Q: I have a 92-residue minibinder designed against a ribosome-associated protein from Pseudopedobacter; the sequence shown may be one domain of it.
Target sequence: MKIQVNTDKNINGKESLANYVKTTIEENLNRFDELITRVDVHLSDDNANKEGAADKRCLIEVKAENIPSVAVSTVEETLHKAINVAIEKMKKTLSSKLEKLHDNKR
Starting design: DDYDYENYTFIFDDDDEEENKLANKIYSKGEKSRATLIRFYLFFTKYSKENGISNKEFSKKFAKILRYIAENKITEATDEEIEEIIKEVASQ

In silico complex, binder last:
């Protein structure tokens, strides 16, 4: 699968954050690798916000073969948490779509 | 085959489940509509930061933007057009 990470200009540590996202997606979405053609991740961070405010956003879009594209988003207190929660939402959504495919028995 | 491929999932924040389902159903018609939706979402996140829109208000206002997009059958828009629409709809 091809993974692209897009970050807000104000996000520090872009390279290590992008590597974290790619690794976490590969670990969590690996069983869908045959279906997934492309994953796009968009990270957003608010400047100089107080810690504890949920203002870090992660949107993940997955393009896959033979199923409709899926997008999830979340807002959390940190970028790492936003990333982890968004990946979990995506995993649950893709698992659900796979169950629907198996229910058709064709 | 009777598998329902029209059941796209476009999951935003948890606070807006019903409007999320409606917008997803309206917008699951094709790739242009999905790309436009993603651009509106990204532009609206910028707008929200600049205007101090809370996370609860974010979901409500974005649902209005999605409805505007669907009702006006918007499939492509310039950056300026997206910003103008967000400004008009989010101020309501």
């Amino acid at each position: 699968m091809k993974i692209q990470v897009n970050t807000d200009k104000n996000i520090n540590g872009k390279e290590s954050l992008a590597n974290y996202v790619k690794t976490t997606i590969e670990e969590n979405l690996n069983r869908f690798d045959e279906l997934i053609t492309r994953v796009d991740v968009h990270l957003s961070d608010d400047n100089a916000n107080k810690e504890g405010a949920a203002d870090k956003r992660c949107l993940i879009e997955v393009k896959a073969e033979n199923i409709p594209s899926v997008a999830v988003s979340t807002v959390e207190e940190t970028l790492h948490k936003a990333i982890n929660v968004a990946i979990e939402k995506m995993k649950k959504t893709l698992s659900s779509k796979l169950e629907k495919l198996h229910d058709n028995k064709r | 085959d009777d598998y329902d491929y029209e059941n796209y999932t476009f999951i935003f924040d948890d606070d807006d489940e019903e409007e999320n389902k409606l917008a997803n159903k309206i917008y699951s018609k094709g790739e242009k509509s999905r790309a436009t939706l993603i651009r509106f979402y990204l532009f609206f996140t910028k707008y929200s930061k600049e205007n101090g829109i809370s996370n609860k208000e974010f979901s409500k206002k974005f649902a209005k933007i999605l409805r505007y997009i669907a009702e006006n059958k918007i499939t492509e828009a310039t950056d300026e057009e997206i910003e103008e629409i967000i400004k008009e709809v989010a101020s309501q």
How does the starting design sit?

A: Its first strand runs beside a target strand, with backbone hydrogen bonds from the binder's Thr9 and Ile11 to the target's Ala71 and Ser73. Next to it, the binder's Tyr5 rests on the target's Pro68, and Tyr3 reaches Lys100 and Leu101. Charge matters too: the binder's Asp13 pairs with the target's Arg57, Asp14 with Lys89, and Lys49 with Asp8. Helix 2 lays Ile38, Tyr41 and Leu42 over the target's Leu59, Ser73 and His42. Structures and binding changes alike are computed here, not measured in a lab.

Q: Trial 1 starts from that design. Does Tyr5→Leu with Phe10→Leu and Phe58→Tyr make the binder stick better to the target?

A: No, it is predicted to make binding far worse, so the starting design stays the current lead. Before the swaps, Tyr5 covers the target's Pro68, Phe10 sits against Ala71 and Phe58 lies on Arg57. Afterwards the model cannot place the binder with confidence. Losing aromatic surface at 5 and 10 may contribute, but the three swaps are not separated.

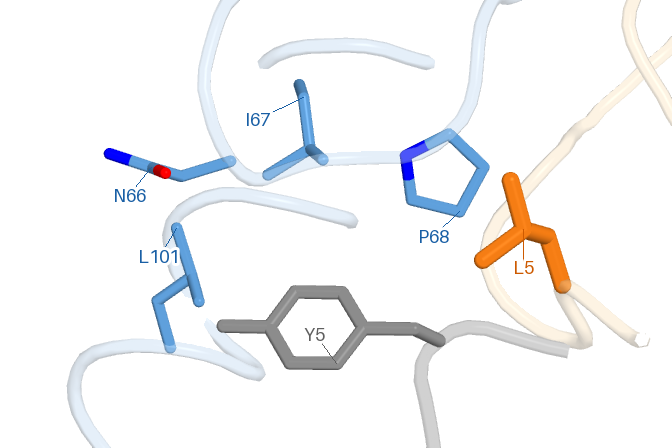
Tyr5→Leu near the target's Asn66, Ile67, Pro68 and Leu101 (blue), with the old side chain in gray and the new one in orange. Throughout, dashed lines are the polar contacts of just the one model drawn; a bond that most other predictions lack is treated as absent in the text.

Q: Trial 2, quick sanity check on Asn7→Pro: predicted gain, loss, or wash?

A: Gain, a plain one in the predictions, and this becomes the current lead. Asn7, in the loop before the first strand, makes only slight contact with the target's Lys97 and Lys100. With Pro7, the binder's backbone there hydrogen-bonds to Lys97. Nearby, Tyr8 now rests on Ser69, while Thr9 bonds to Ser69 and Lys97. Proline's stiffness may help hold the loop in place.

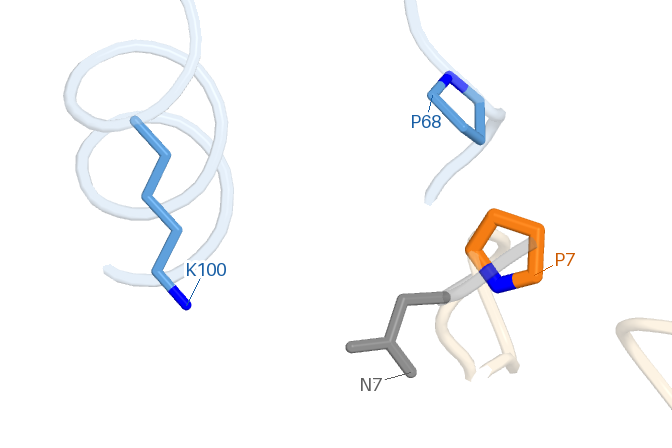
Asn7→Pro beside the target's Pro68 and Lys100.

Q: Trial 3 builds on Pro7. Can you tell me whether Tyr8→Leu, Lys49→Glu and Ser54→Thr together improve or worsen binding to the target?

A: They worsen it, by a large predicted margin, and the current lead stays. Leu8 keeps little of Tyr8's contact with the target's Pro68 and Ser69. On helix 2, Lys49 pairs with the target's Asp8, whereas Glu49 brings a second negative charge close to it. Residue 54 has no steady target contact either way. Charge repulsion at 49 is a likely part of the loss, though the trial doesn't isolate it.

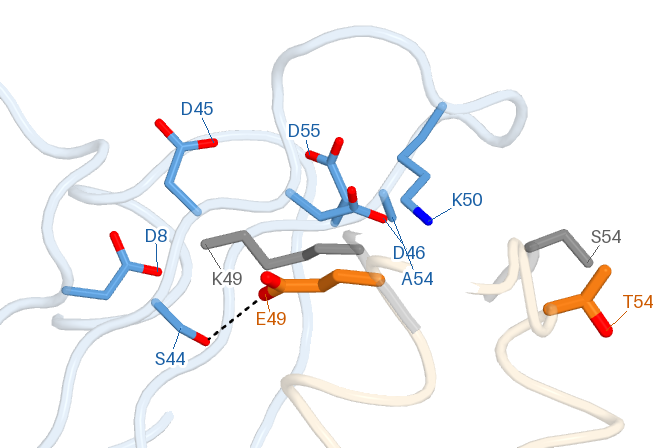
Lys49→Glu and Ser54→Thr, with the target's Asp8, Ser44, Asp45, Asp46, Lys50, Ala54 and Asp55.

Q: Trial 4: up, down, or flat, binding after Asn55→Thr?

A: Flat, as predicted, so the current lead keeps Asn55. This loop residue hydrogen-bonds to the target's Arg57 and rests on Val75. Thr55 gives up both but hydrogen-bonds to the backbone of the target's Ala54. Both side chains are polar, which may be why one contact can stand in for the others.

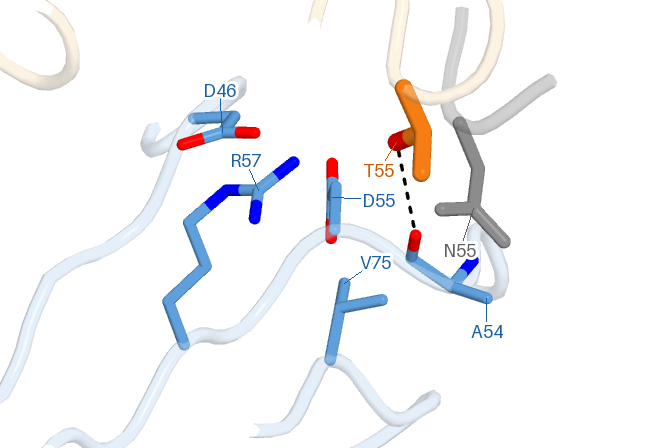
Asn55→Thr among the target's Asp46, Ala54, Asp55, Arg57 and Val75.

Q: Trial 5: does Lys25→Glu make the binder stick better?

A: No, predicted binding stays roughly where it was, and the current lead is unchanged. Position 25, on helix 1, has no steady target contact with either side chain. Elsewhere the binder's Glu6 gains a salt bridge with the target's Lys97, while Asp13 loses its salt bridge with Arg57 and its bonds to Ser73. Those shifts may offset each other.

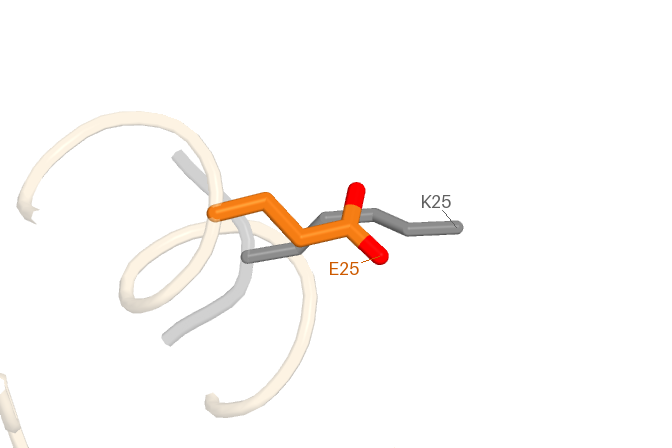
Lys25→Glu on helix 1, with no target residue close enough to draw.

Q: Trial 6, quick check on Pro7→Phe, Phe12→Leu and Asp13→Ser: gain, loss, or wash?

A: Loss, a plain one by prediction, and the current lead stays. Phe7 rests on the target's Pro68, but the backbone bond to Lys97 goes. Leu12 gains a backbone hydrogen bond to Ser73. Asp13 pairs with Arg57 and bonds to Ser73, whereas Ser13 holds nothing steadily. Losing that charged, well-bonded residue may outweigh the gains, although the swaps are tested only together.

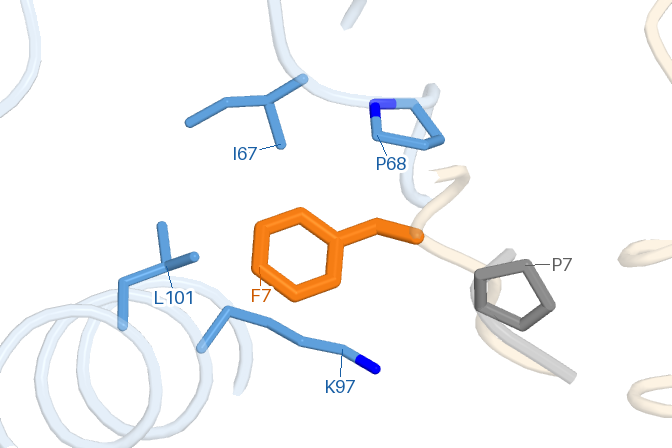
Pro7→Phe near the target's Ile67, Pro68, Lys97 and Leu101.

Q: Trial 7: do Pro7→Tyr, Thr9→Trp and Ile11→Leu improve or worsen binding to the target?

A: Neither; the set looks neutral in the predictions, and the current lead stays. Tyr7 loses the backbone bond to Lys97. Trp9 spreads over the target's Ile67, Pro68, Val70 and Lys97, but gives up Thr9's bonds to Ser69 and Lys97. Leu11 keeps the strand pairing with Ala71 and Ser73 but not the contact with Val72. Tyr8 also comes away from Pro68 and Ser69. Trp9's added aromatic surface may be paying for the lost bonds.

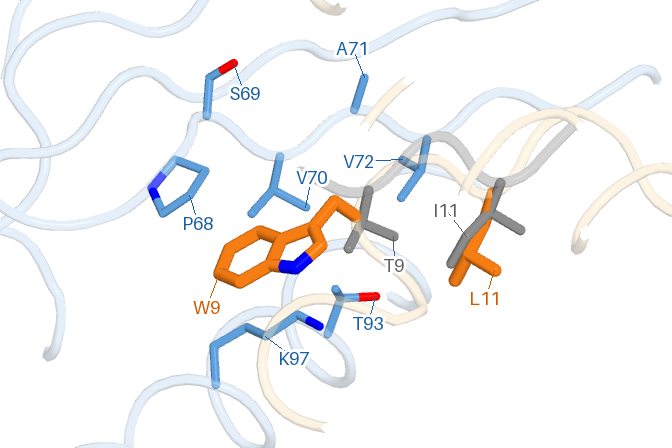
Thr9→Trp and Ile11→Leu along the target's Pro68, Ser69, Val70, Ala71, Val72, Thr93 and Lys97.

Q: Trial 8: up, down, or flat after Tyr8→Trp, Thr45→Met and Lys49→Leu?

A: Down, and far down in the predictions; the current lead holds. Tyr8 sits on the target's Pro68 and Ser69, Thr45 on Arg57, and Lys49 pairs with Asp8 and bonds to the backbone of Asp45. With all three swapped, no trustworthy placement emerges. Leu49 cannot offer a charge to this acidic patch, a likely cost, but the blame can't be divided.

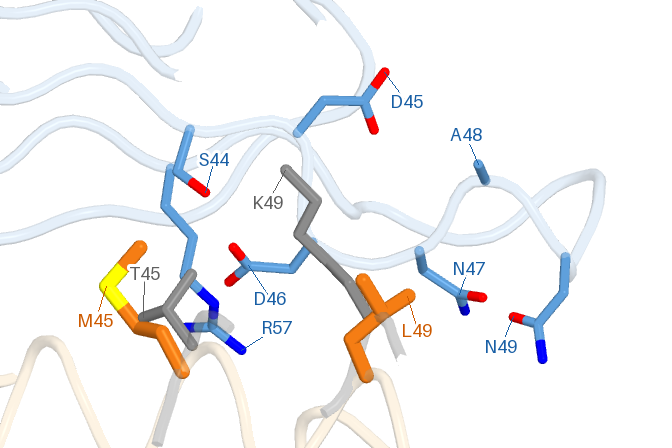
Thr45→Met and Lys49→Leu near the target's Ser44, Asp45, Asp46, Asn47, Ala48, Asn49 and Arg57.

Q: Trial 9: do Asp4→Tyr, Ser59→Pro and Ala70→Leu make the binder stick better?

A: Yes, binding is predicted to improve plainly, and all three swaps join Pro7 in the current lead. None of the positions, one in the first loop and two on helix 3, has a steady target contact before or after. Elsewhere, Glu6 gains a salt bridge with the target's Lys97, and Asp13 trades its pairing with Arg57 for contacts with Thr74 and Val75. The contacts don't show which swap matters.

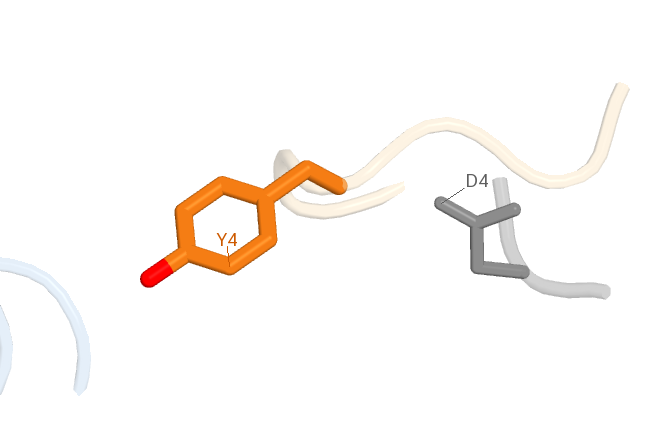
Asp4→Tyr in the first loop, with no target residue close enough to draw.

Q: Trial 10, on that new lead, quick check on Asp13→Pro: gain, loss, or wash?

A: Loss, a plain one in the predictions, so Asp13 stays in the current lead. Asp13 bonds to the backbones of the target's Ser73 and Val75, though it also sits near the like-charged Glu76. Pro13 drops the bonds and the clash of charge, and rests on Ser73, Thr74 and Val75. The missing hydrogen bonds may count against it, but one result doesn't settle that.

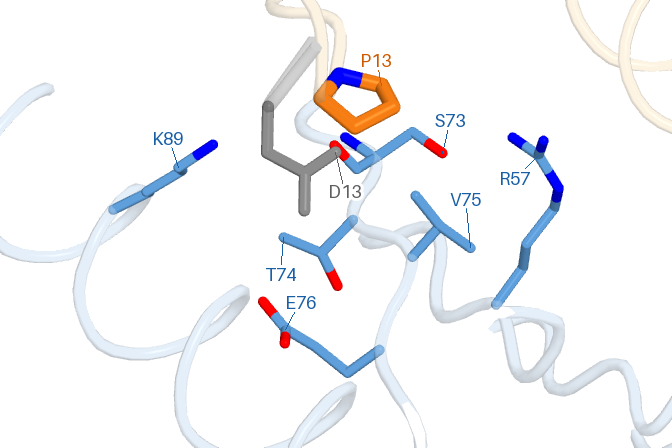
Asp13→Pro beside the target's Arg57, Ser73, Thr74, Val75, Glu76 and Lys89.

Q: Trial 11: do Thr9→Gly, Ile11→Val and Tyr27→Phe improve or worsen binding?

A: They worsen it, with a large predicted drop, and the current lead stays. Gly9 keeps the pairing with the target's Ala71 but loses the bonds to Ser69 and Lys97. Val11 still pairs with Ala71 and Ser73, yet no longer touches Thr93. On helix 1, Phe27 cannot make Tyr27's hydrogen bond to Glu61. Smaller or less polar side chains probably leave less to hold on with, though no single swap can be blamed.

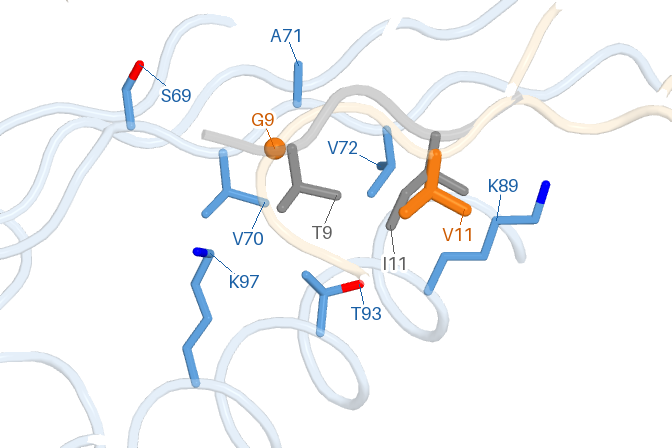
Thr9→Gly and Ile11→Val along the target's Ser69, Val70, Ala71, Val72, Lys89, Thr93 and Lys97.

Q: Trial 12: up, down, or flat after Ala23→Val?

A: Down, by a large predicted margin, and the current lead keeps Ala23. This helix 1 residue has no steady target contact in either form. Still, Glu6 loses touch with the target's Lys100, Asp13 with the backbone of Val75, and Tyr27 with Val70. Valine's extra bulk may disturb the binder itself, but the contacts don't prove it.

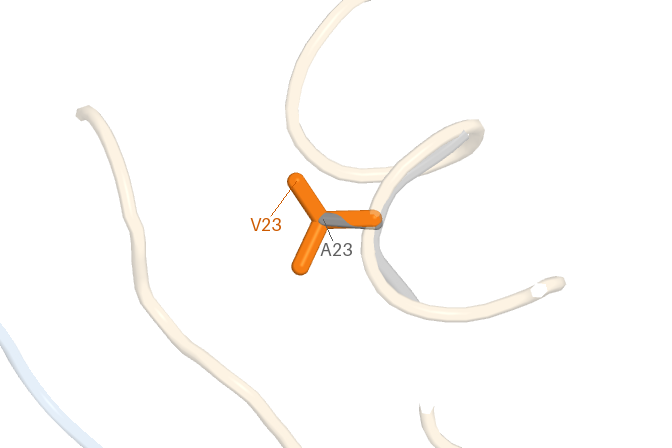
Ala23→Val on helix 1, with no target residue close enough to draw.

Q: Trial 13: does Asp13→Pro, now together with Asp2→Asn and Gly30→Ser, make the binder stick better?

A: Yes, a plain improvement is predicted, and all three swaps enter the current lead. Pro13 again exchanges Asp13's hydrogen bonds for contact with Ser73, Thr74 and Val75. Asn2 and Ser30 sit in loops without steady target contact. Lys49 now bonds to the target's Ser44 and the backbone of Asp55. Since Asp13→Pro alone is predicted to lose, its companions seem to matter, but the contacts don't say how.

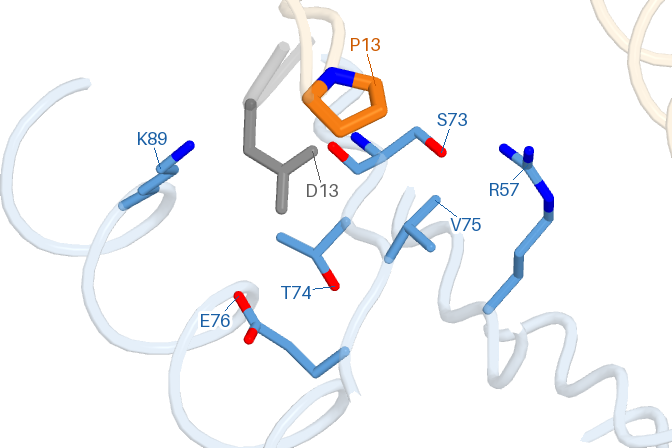
Asp13→Pro, from the set with Asp2→Asn and Gly30→Ser, near the target's Arg57, Ser73, Thr74, Val75, Glu76 and Lys89.

Q: Trial 14, on this lead, quick check on Asn20→Ile: gain, loss, or wash?

A: Loss, and a large one in the predictions; the current lead stays. Residue 20, on helix 1, has no steady target contact, yet the whole placement shifts. Leu42 leaves the target's Leu59, Tyr41 moves onto it, and Lys49 loses its bond to Ser44. Trading a polar side chain for a greasy one may unsettle the binder, but the contacts give no direct cause.

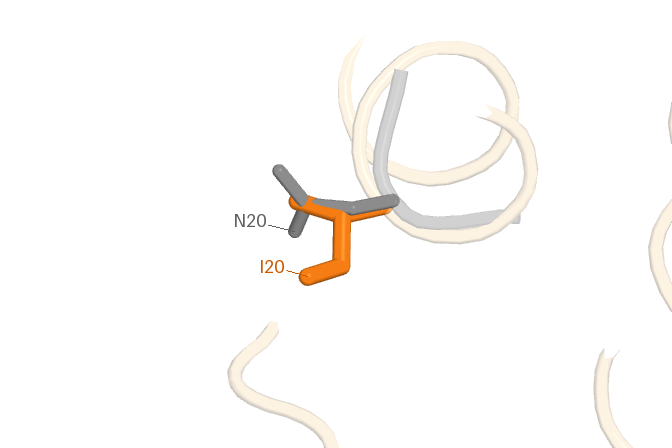
Asn20→Ile on helix 1, with no target residue close enough to draw.

Q: Trial 15: does Leu66→Ala improve or worsen binding?

A: It worsens it, again by a large predicted margin, and the current lead keeps Leu66. This helix 3 residue has no steady target contact, but after the swap Ile38 and Leu42 both come off the target's Leu59. Alanine is much smaller, so the binder's own packing may loosen.

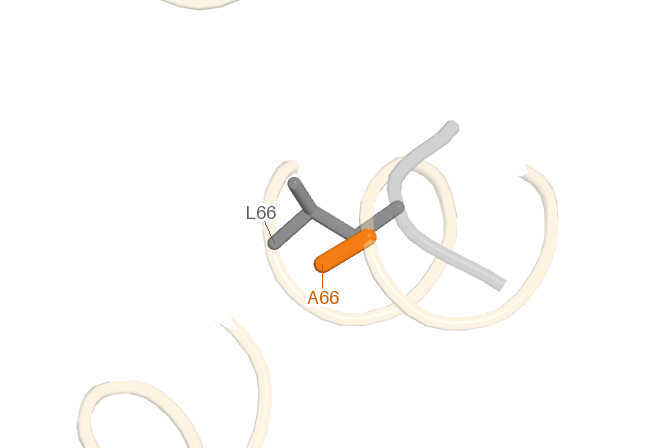
Leu66→Ala on helix 3, with no target residue close enough to draw.

Q: Trial 16: up, down, or flat after Ala23→Val, Glu50→Lys and Asn55→Thr?

A: Down, far down by prediction, and the current lead is unchanged. Thr55 makes only faint contact with the target's Ala54 and Val75, where Asn55 bonds to Arg57 and the backbone of Ala54. Residues 23 and 50 have no steady target contact. Val23 is a plausible main culprit, since it is also predicted to lose heavily alone, but this trial doesn't separate the swaps.

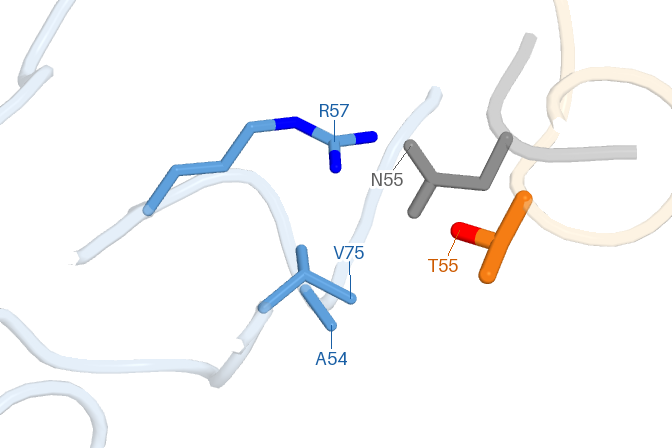
Asn55→Thr near the target's Ala54, Arg57 and Val75.

Q: Trial 17: does Glu80→Lys make the binder stick better?

A: No, predicted binding stays roughly where it was, so the current lead stays too. Position 80, on helix 4, has no steady target contact with either side chain. Even a reversed charge probably matters little that far from the interface.

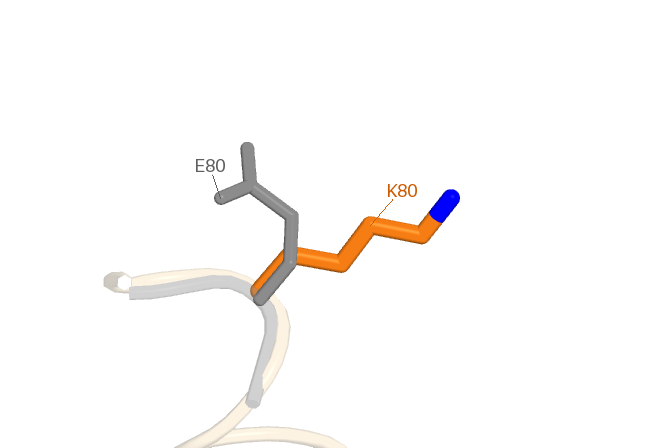
Glu80→Lys on helix 4, with no target residue close enough to draw.

Q: Trial 18, quick check on Pro7→Ile, Thr45→Asn and Lys49→Arg: gain, loss, or wash?

A: Loss, a large one in the predictions, and the current lead stands. Pro7 has its backbone bond to the target's Lys97, Thr45 rests on Arg57, and Lys49 bonds to Ser44 and the backbone of Asp55. After the swaps the model finds no placement it trusts. Arg49 keeps the positive charge, so charge alone may not be enough there, but the swaps come as a set.

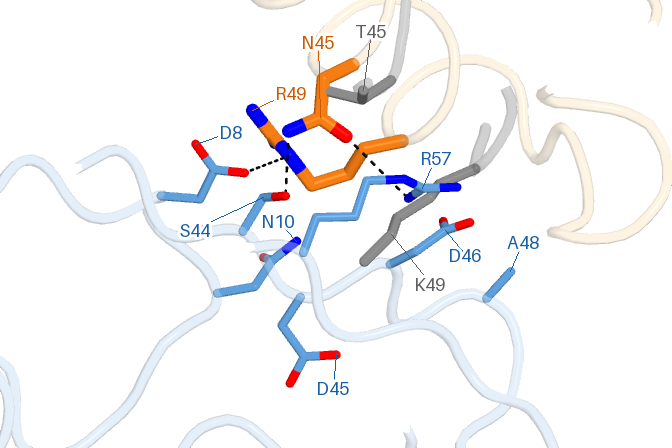
Thr45→Asn and Lys49→Arg near the target's Asp8, Asn10, Ser44, Asp45, Asp46, Ala48 and Arg57.

Q: Which design is the overall best?

A: The one from trial 13, predicted to bind far better than the start. It carries Asp2→Asn, Asp4→Tyr, Asn7→Pro, Asp13→Pro, Gly30→Ser, Ser59→Pro and Ala70→Leu.
Final design: DNYYYEPYTFIFPDDDEEENKLANKIYSKSEKSRATLIRFYLFFTKYSKENGISNKEFPKKFAKILRYILENKITEATDEEIEEIIKEVASQ

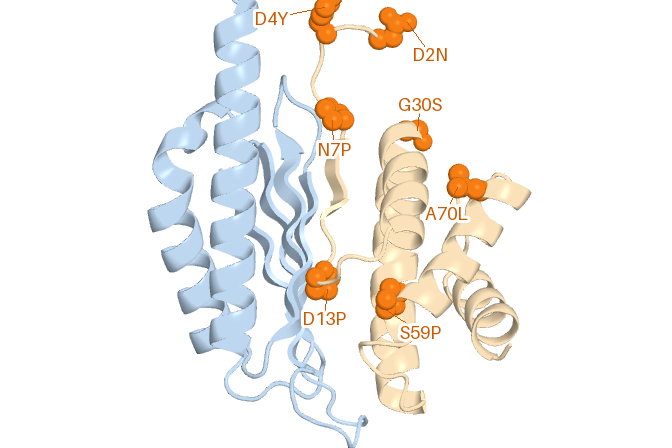
The whole final complex, with the target in pale blue, the binder in pale orange and the side chains that differ from the start as orange spheres.

Q: So what does this target want from a binder?

A: The predictions favor a strand along the target's Ser69 to Ser73, with Thr9 and Ile11 pairing backbone to backbone. Ahead of it, an acid such as Glu6 suits Lys97 and Lys100, and Pro7 is the clearest single gain. Tyr8 suits Pro68 and Ser69; leucine and tryptophan there appear only in sets that lose heavily.

On helix 2, greasy Ile38 and Leu42 cover Leu59, with Tyr41 beside them reaching Arg57 and Ser73. Lys49 looks well matched to the acidic, polar patch around Asp46 and Asp55: glutamate, leucine and arginine all sit in heavily losing sets, though never alone. Thr45, against Arg57, carries the same caution. At 55, a small polar residue seems enough, as threonine alone is neutral.

Position 13 depends on its surroundings: proline loses alone but belongs to a winning set, and serine, which touches nothing steadily, sits in a losing one.

Avoid disturbing residues merely because they don't touch the target. Ala23→Val, Asn20→Ile and Leu66→Ala each lose heavily alone, while charge reversals at 25 and 80 are neutral.